Scientist: The target is a CSD domain-containing protein from Bacillota: MKREGIVKWFKEEKGYGRIMLDGEDGNHVFVHFSSILLDKDRFGDGFRFLKQGQKVSFDLVENPNSTDQKQVAENVIIISD

The starting antibody Fv, numbered sequentially along each chain (H: for heavy, L: for light, target residues unprefixed), is: VH: QVQLQESGPGLVKPSETLSLTCTVSGFSVGDYVHHWVRQAPGKGLEWLGVIFFERDTVYNTPFTSRLTISVDTSKNQFSLKLSSVTAADTAVYYCARSRMNILLHWGQGTLVTVSS VL: EIVLTQSPDFQSVTPKEKVTITCRASQSVKQVLHWYQQKPDQSPKLLIKHAEYLQSGIPSRFSGSGSGTDFTLTINSLEAEDAATYYCQQGLEFPLTFGQGTKLEIK

Co-folded model of the target and the binder:
Amino acid sequence: MKREGIVKWFKEEKGYGRIMLDGEDGNHVFVHFSSILLDKDRFGDGFRFLKQGQKVSFDLVENPNSTDQKQVAENVIIISD
Amino acid sequence: QVQLQESGPGLVKPSETLSLTCTVSGFSVGDYVHHWVRQAPGKGLEWLGVIFFERDTVYNTPFTSRLTISVDTSKNQFSLKLSSVTAADTAVYYCARSRMNILLHWGQGTLVTVSS
Amino acid sequence: EIVLTQSPDFQSVTPKEKVTITCRASQSVKQVLHWYQQKPDQSPKLLIKHAEYLQSGIPSRFSGSGSGTDFTLTINSLEAEDAATYYCQQGLEFPLTFGQGTKLEIK
Repeated sequence: MKREGIVKWFKEEKGYGRIMLDGEDGNHVFVHFSSILLDKDRFGDGFRFLKQGQKVSFDLVENPNSTDQKQVAENVIIISD
Repeated sequence: QVQLQESGPGLVKPSETLSLTCTVSGFSVGDYVHHWVRQAPGKGLEWLGVIFFERDTVYNTPFTSRLTISVDTSKNQFSLKLSSVTAADTAVYYCARSRMNILLHWGQGTLVTVSS
Repeated sequence: EIVLTQSPDFQSVTPKEKVTITCRASQSVKQVLHWYQQKPDQSPKLLIKHAEYLQSGIPSRFSGSGSGTDFTLTINSLEAEDAATYYCQQGLEFPLTFGQGTKLEIK
């Protein structure tokens, strides 16, 4: 399911963060660096990361029975800074 | 410039605790992610564990009961303690700093021999 | 735990020849596969990150490729200084794991 959001935070050294689903601070989606699609204009050194405030699109994967991450972003693309 | 340097005793008796310190310079130890890796003589690299800047740790499965990794921000150091050592723990021990689980910066390594 | 199996374990090579080293993962690591060079009595040095991205300062004769479970490190024109042991490493999941290593020697 393709969705959009605003990056709340991303820890570059660990490679994961949170996206505010539909820009709403009350609903977060987990993102791991391995799920960010390659954009050679942004990630020429191979490090894929997000920054607070970026607008992103992604496939929302819902795992309602998970004990860890119930909502995860896949195929993440940065739309705007 | 980023530097890491291992230090500690080169000889440890069986059943005792191996204790090593990594002194870092060019950055604050508490702001980065640090690992320990070892290499037995003539063998490959073996990942031991990681400590995150929130002080969370993850240890490789065989070491979960014997390994402790900790940070001392006042001395700009992080440390490894490995209890109940045997001859199988003889290795060169490396400290490292990572980004996204890539080991970008390594110390020079220090040989620890476990022998009676 | 993700097991990485390198091939070959050892290769004696002639300068200026092309060398290919493979790394096979027991399950997909996506592109989160890195290559290190270790010369005798030295610490490992990063060569390639995320399967194909050459680390700054590494000669362009080194290249990497692959995704999923099958990865390749290539040295297109071997030089004498490339005699070393090469390791692949996955960074996708803990515990982090290395391949067993591939030792290259000069004939």

Colleague: All structures and outcomes here are computed predictions, with no binding measurements behind them.

Scientist: What does the first step, L:Tyr53Trp in CDR-L2, do?

Colleague: Predicted binding is about the same, so the start remains the parent, our running best. Tyrosine rests against Leu38, Gly44, Asp45 and Gly46. Tryptophan trades Asp45 for Lys40, while H:Met100 loses a backbone hydrogen bond to Glu13. The larger ring seems to fit without adding anything overall.

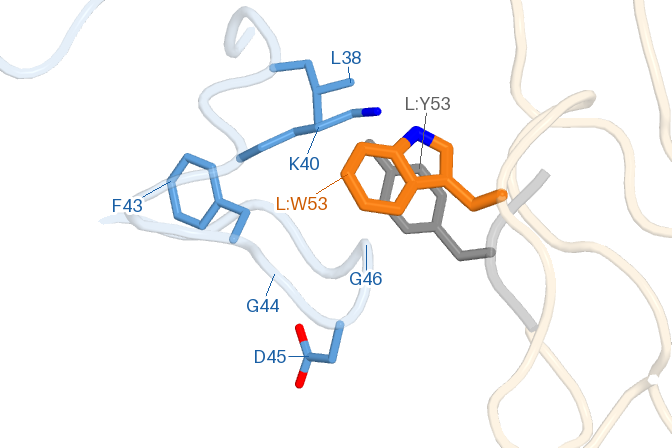
L:Tyr53Trp near Leu38, Lys40 and Gly44 to Gly46, with the old side chain gray, the new one orange and target residues blue. The close-ups each come from a single predicted structure, whose polar contacts are dashed; the text follows the consensus of the predictions, so the two can differ.

Scientist: And H:Leu104Arg, in CDR-H3?

Colleague: It is expected to help, and becomes the parent. Leucine touches Phe47, whereas arginine has no lasting partner. Elsewhere, H:Arg99 gains a salt bridge to Asp45 and H:Phe52 meets Glu13, although H:Glu54 loses its bridges to Lys11 and Lys14. The benefit may be indirect.

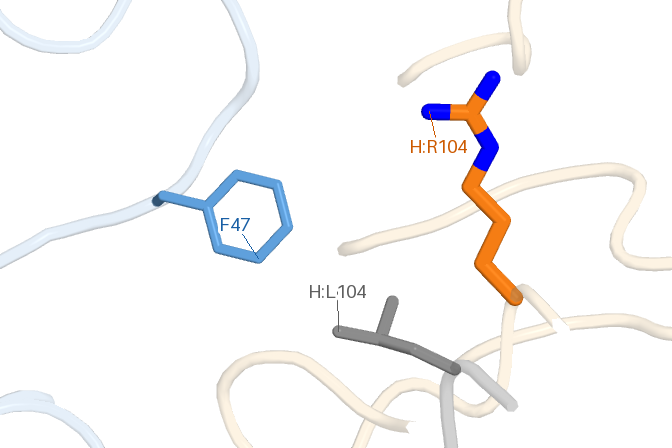
H:Leu104Arg beside Phe47.

Scientist: What about L:Lys30Phe, in CDR-L1?

Colleague: Predicted binding is much weaker, so lysine stays. It hydrogen-bonds to Ser34 in a target helix, which a phenyl ring cannot do. That may explain the loss, but the variant cannot be placed reliably on the target.

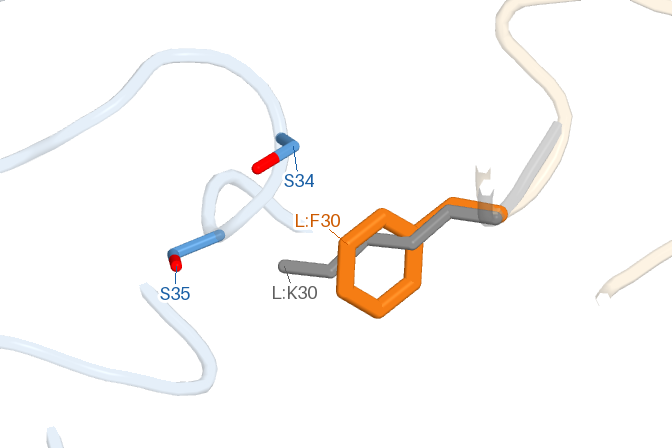
L:Lys30Phe overlaid on the parent's pose, near Ser34 and Ser35.

Scientist: How does H:Arg99Pro + L:Tyr53Thr fare?

Colleague: The predicted effect is strongly negative, and the pair is dropped. In the parent's CDR-H3, H:Arg99 bridges to Glu12 and Asp45 and lies against Phe47. Proline removes the charge and constrains the backbone, while threonine lacks the ring that covers Leu38 and Gly44 to Gly46. Either could be responsible, and the variant's binding geometry is uncertain.

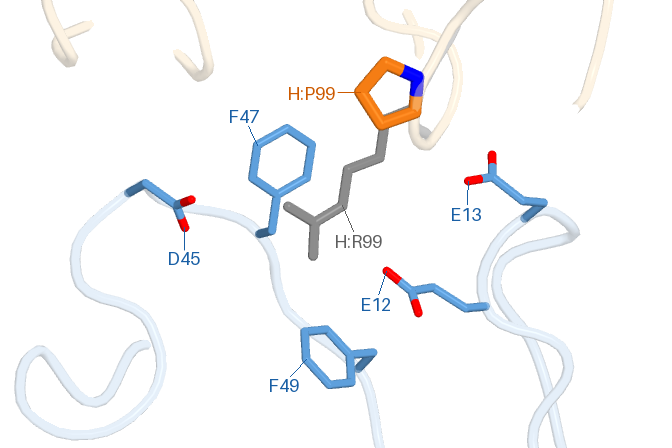
H:Arg99Pro overlaid on the parent's pose, near Glu12, Asp45 and Phe47.

Scientist: What happens with H:Phe53Asp, in CDR-H2?

Colleague: The modelled interaction gets stronger, making this the parent. Phenylalanine leans on Glu13; aspartate instead forms a salt bridge with Lys14. H:Tyr32 and H:Arg99 now touch Glu13 and H:Val33 reaches Lys14, though H:Arg99 lets go of Asp45 and H:Asp56 of Lys14. A small polar residue probably suits this charged loop better than a ring.

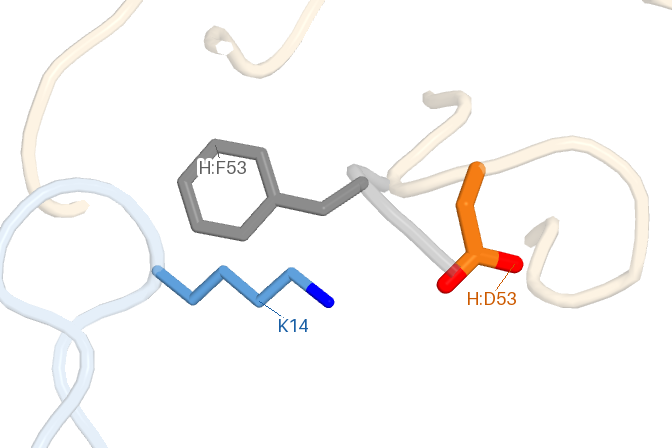
H:Phe53Asp beside Lys14, with the old binder overlaid on the new pose.

Scientist: And L:Lys30Ala?

Colleague: It is predicted to diminish binding sharply, so it is set aside. The parent's lysine hydrogen-bonds to both the side chain and backbone of Ser34. No dependable structure emerges for the variant, but with small and bulky replacements both failing, the long polar side chain itself seems important.

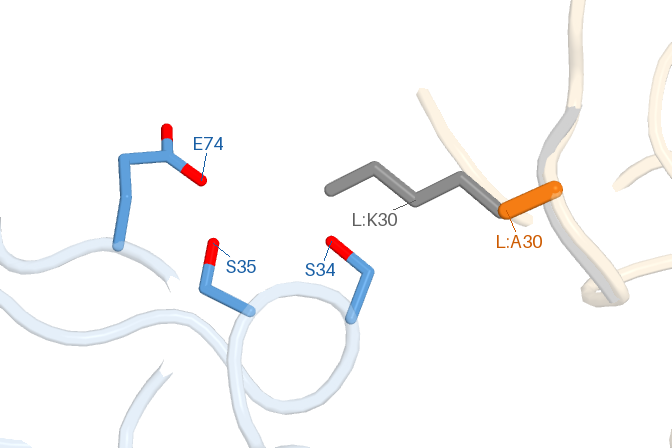
L:Lys30Ala overlaid on the parent's pose, near Ser34, Ser35 and Glu74.

Scientist: What of L:His50Phe + L:Gly91Phe, in CDR-L2 and CDR-L3?

Colleague: Together they are expected to hurt, and neither is kept. Histidine hydrogen-bonds to the Gly46 backbone; phenylalanine gives that up while adding contact with Phe33 and Phe47. L:Gly91 only grazes Phe33, and its replacement finds no stable partner. The lost bond or the added bulk could be the cost.

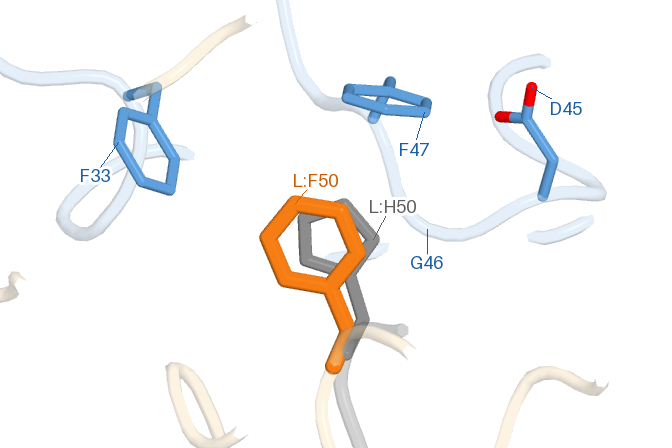
L:His50Phe among Phe33, Asp45, Gly46 and Phe47.

Scientist: How about H:Val33Pro + H:Ile102Thr, in CDR-H1 and CDR-H3?

Colleague: The predicted effect is neutral, and the parent stands. Proline touches Glu13 and Lys14 as valine does, and threonine takes over isoleucine's contact with Phe47. Preserved packing may be why the pair is tolerated, even though L:His50 loses its hydrogen bond to Gly46.

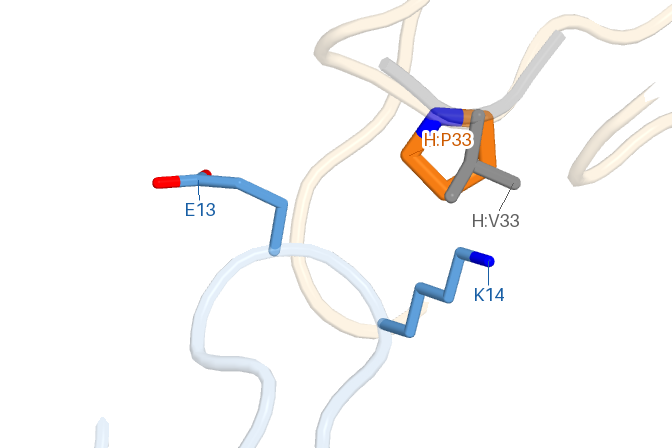
H:Val33Pro beside Glu13 and Lys14.

Scientist: What comes of H:Phe52Asp + L:Tyr53Phe?

Colleague: Predicted binding is much stronger, and both carry forward. In CDR-H2, aspartate keeps phenylalanine's contact with Lys14 and adds a salt bridge, while H:Glu54 regains its bridges to Lys11 and Lys14. L:Phe53 covers Gly44 to Gly46 without the hydroxyl and picks up Leu38. Matching the lysines' charge is a plausible explanation, but this step cannot divide the credit.

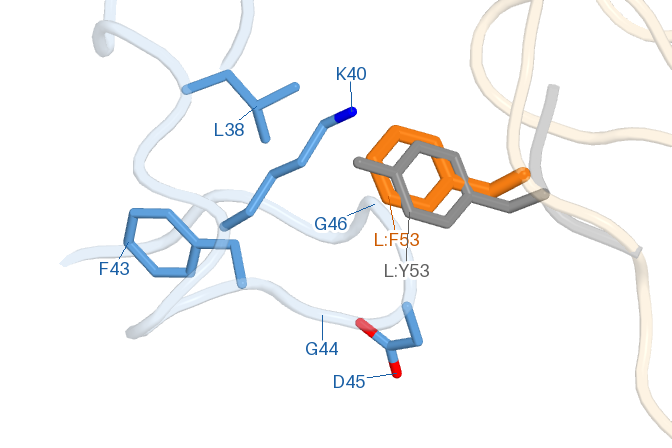
L:Tyr53Phe near Leu38, Lys40 and Gly44 to Gly46.

Scientist: And H:Asp53Trp + L:Phe53Arg?

Colleague: The modelled interaction gets far weaker, so the parent is retained. Tryptophan lies against Lys11, Glu13 and Lys14 but cannot replace aspartate's salt bridge. Arginine keeps only Gly46 of the ring's contacts, and L:Glu52 loses its bridge to Lys40. Both mutations make the binder more positive near target lysines, which may contribute.

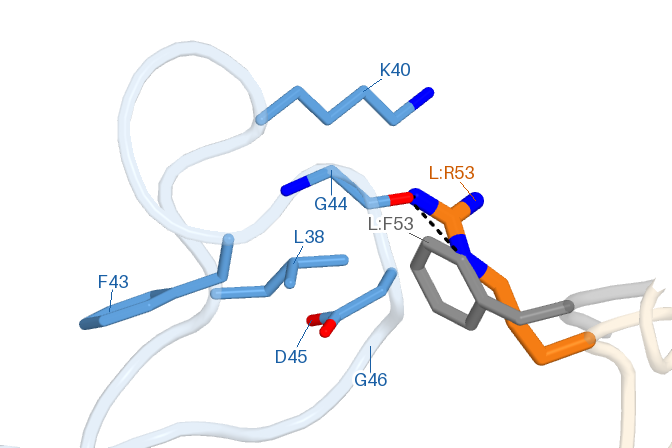
L:Phe53Arg near Leu38, Lys40 and Gly44 to Gly46.

Scientist: What does H:Arg99Lys do?

Colleague: Predicted binding hardly moves, and arginine stays. Lysine preserves the salt bridge to Glu12 and the contacts with Glu13 and Phe47. Either long, positive side chain appears to serve.

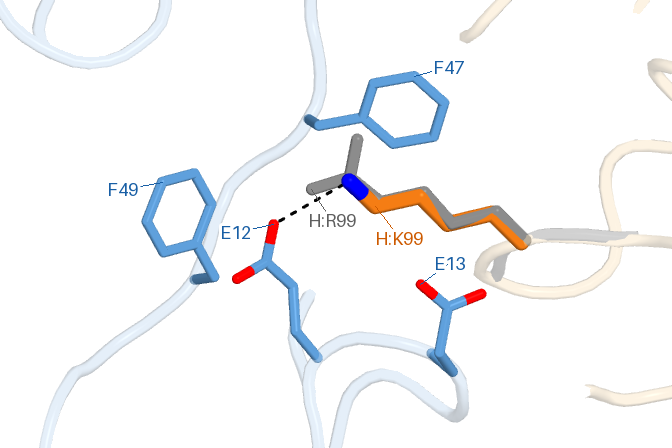
H:Arg99Lys among Glu12, Glu13, Phe47 and Phe49.

Scientist: And H:Glu54Asp, in CDR-H2?

Colleague: It is expected to make little difference, so glutamate remains. Both acids bridge to Lys11 and Lys14, suggesting that the exact reach is not critical.

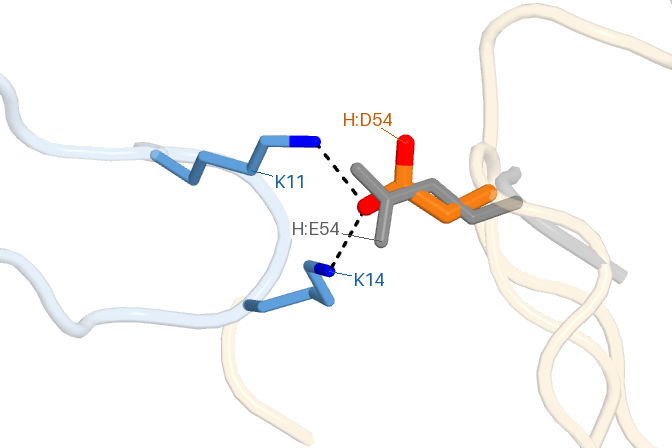
H:Glu54Asp beside Lys11 and Lys14.

Scientist: How does H:Ile102Val + H:Arg104Leu turn out?

Colleague: The pair is predicted to boost binding and becomes the parent. Valine keeps isoleucine's contact with Phe47, leucine reaches that ring where arginine has no steady contact, and L:His50 joins them. A snugger nonpolar surround may help. Still, arginine is preferred at H:104 in the earlier step, so that choice may depend on its neighbours, or valine may supply the gain.

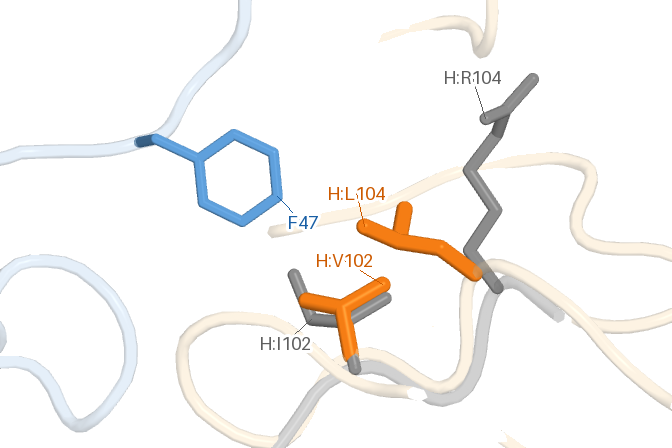
H:Ile102Val + H:Arg104Leu around Phe47.

Scientist: What about H:Tyr32His, in CDR-H1?

Colleague: The modelled interaction holds level, and tyrosine is kept. Both rings rest on Glu13. Histidine adds a hydrogen bond to it, while H:Arg99 loses its Glu13 contact, so the changes may offset each other.

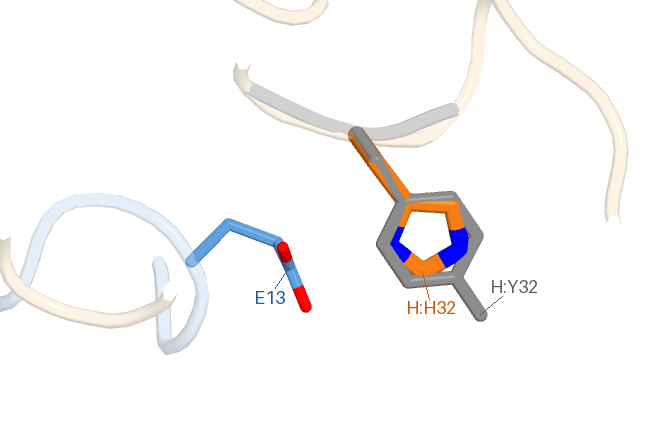
H:Tyr32His beside Glu13.

Scientist: And H:Arg99Lys + H:Met100Gln, both in CDR-H3?

Colleague: There is essentially no predicted effect, so the parent stays. Lysine again bridges to Glu12. Glutamine retains methionine's contacts with Gly15, Phe33 and Phe47 and its backbone bond to Glu13, adding hydrogen bonds to the backbones of Glu12 and Arg48. Those may merely repay the cost of taking an amide out of water.

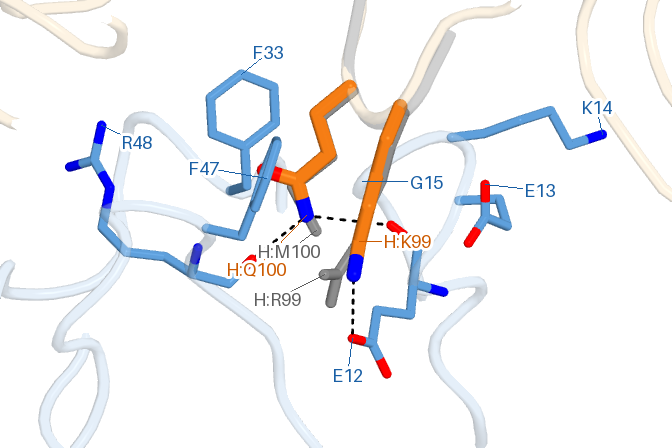
H:Arg99Lys + H:Met100Gln near Glu12 to Gly15, Phe33, Phe47 and Arg48.

Scientist: What does H:Val33Tyr give?

Colleague: Weaker predicted binding, so valine stays. In this parent it only brushes Glu13 and Lys14, whereas tyrosine sits against Lys14. The contacts do not explain the loss, though the ring may be too bulky here.

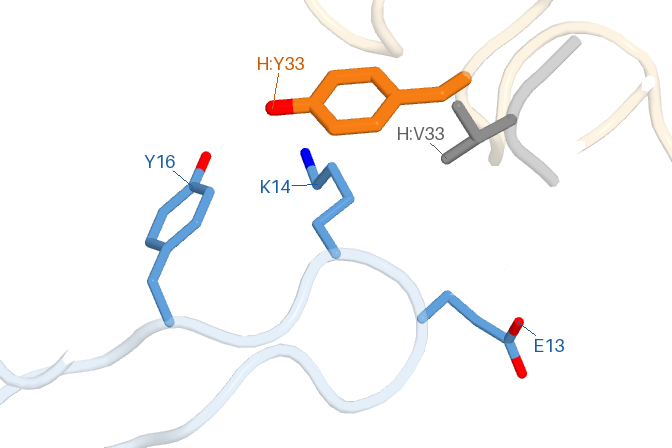
H:Val33Tyr near Glu13, Lys14 and Tyr16.

Scientist: And H:Asp53Asn?

Colleague: Predicted binding is roughly unchanged, and aspartate is retained. Asparagine gives up the Lys14 salt bridge and just skims Glu13 and Lys14. With acids now on either side, being small and polar may matter more here than being charged.

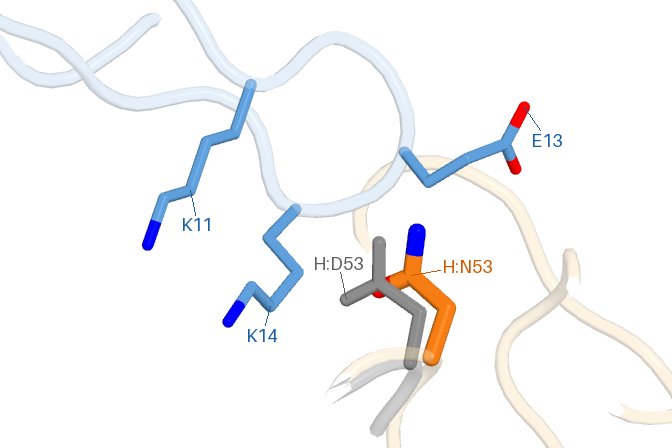
H:Asp53Asn near Lys11, Glu13 and Lys14.

Scientist: Which design ranks highest overall?

Colleague: The one carrying H:Phe52Asp + H:Phe53Asp + H:Ile102Val + L:Tyr53Phe, with much stronger predicted binding than the start and a confidently modelled interface. Its sequence is: VH: QVQLQESGPGLVKPSETLSLTCTVSGFSVGDYVHHWVRQAPGKGLEWLGVIDDERDTVYNTPFTSRLTISVDTSKNQFSLKLSSVTAADTAVYYCARSRMNVLLHWGQGTLVTVSS VL: EIVLTQSPDFQSVTPKEKVTITCRASQSVKQVLHWYQQKPDQSPKLLIKHAEFLQSGIPSRFSGSGSGTDFTLTINSLEAEDAATYYCQQGLEFPLTFGQGTKLEIK

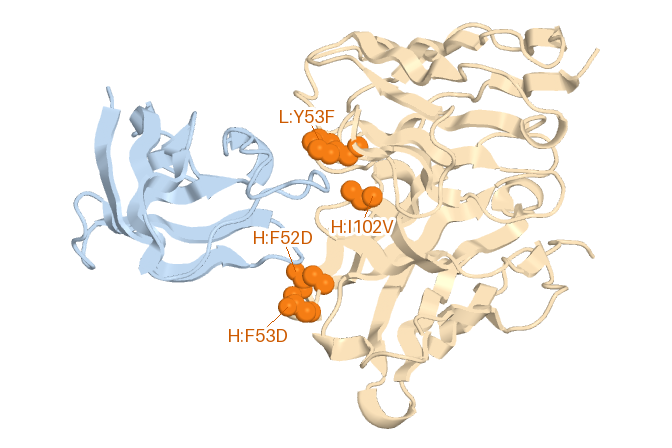
The whole final complex, with the target pale blue, the binder pale orange and side chains that differ from the start as orange spheres.

Scientist: So what does this target want from a binder?

Colleague: Along the loop around Lys14, the predictions favor complementary charges: acids at H:52 to H:54 facing that lysine, with asparagine tolerated at H:53, and arginine or lysine at H:99 facing Glu12. Around Phe47 they favor valine at H:102 together with leucine at H:104, and methionine or glutamine at H:100 reaching Phe33 as well. On the light chain, they favor an aromatic ring at L:53 over Leu38 and Gly44 to Gly46, and lysine at L:30 hydrogen-bonding to Ser34.

They argue against nonpolar replacements at L:30 and tyrosine at H:33. They also disfavor proline at H:99 with threonine at L:53, tryptophan at H:53 with arginine at L:53, and phenylalanines at both L:50 and L:91, although each of those is judged only as a pair.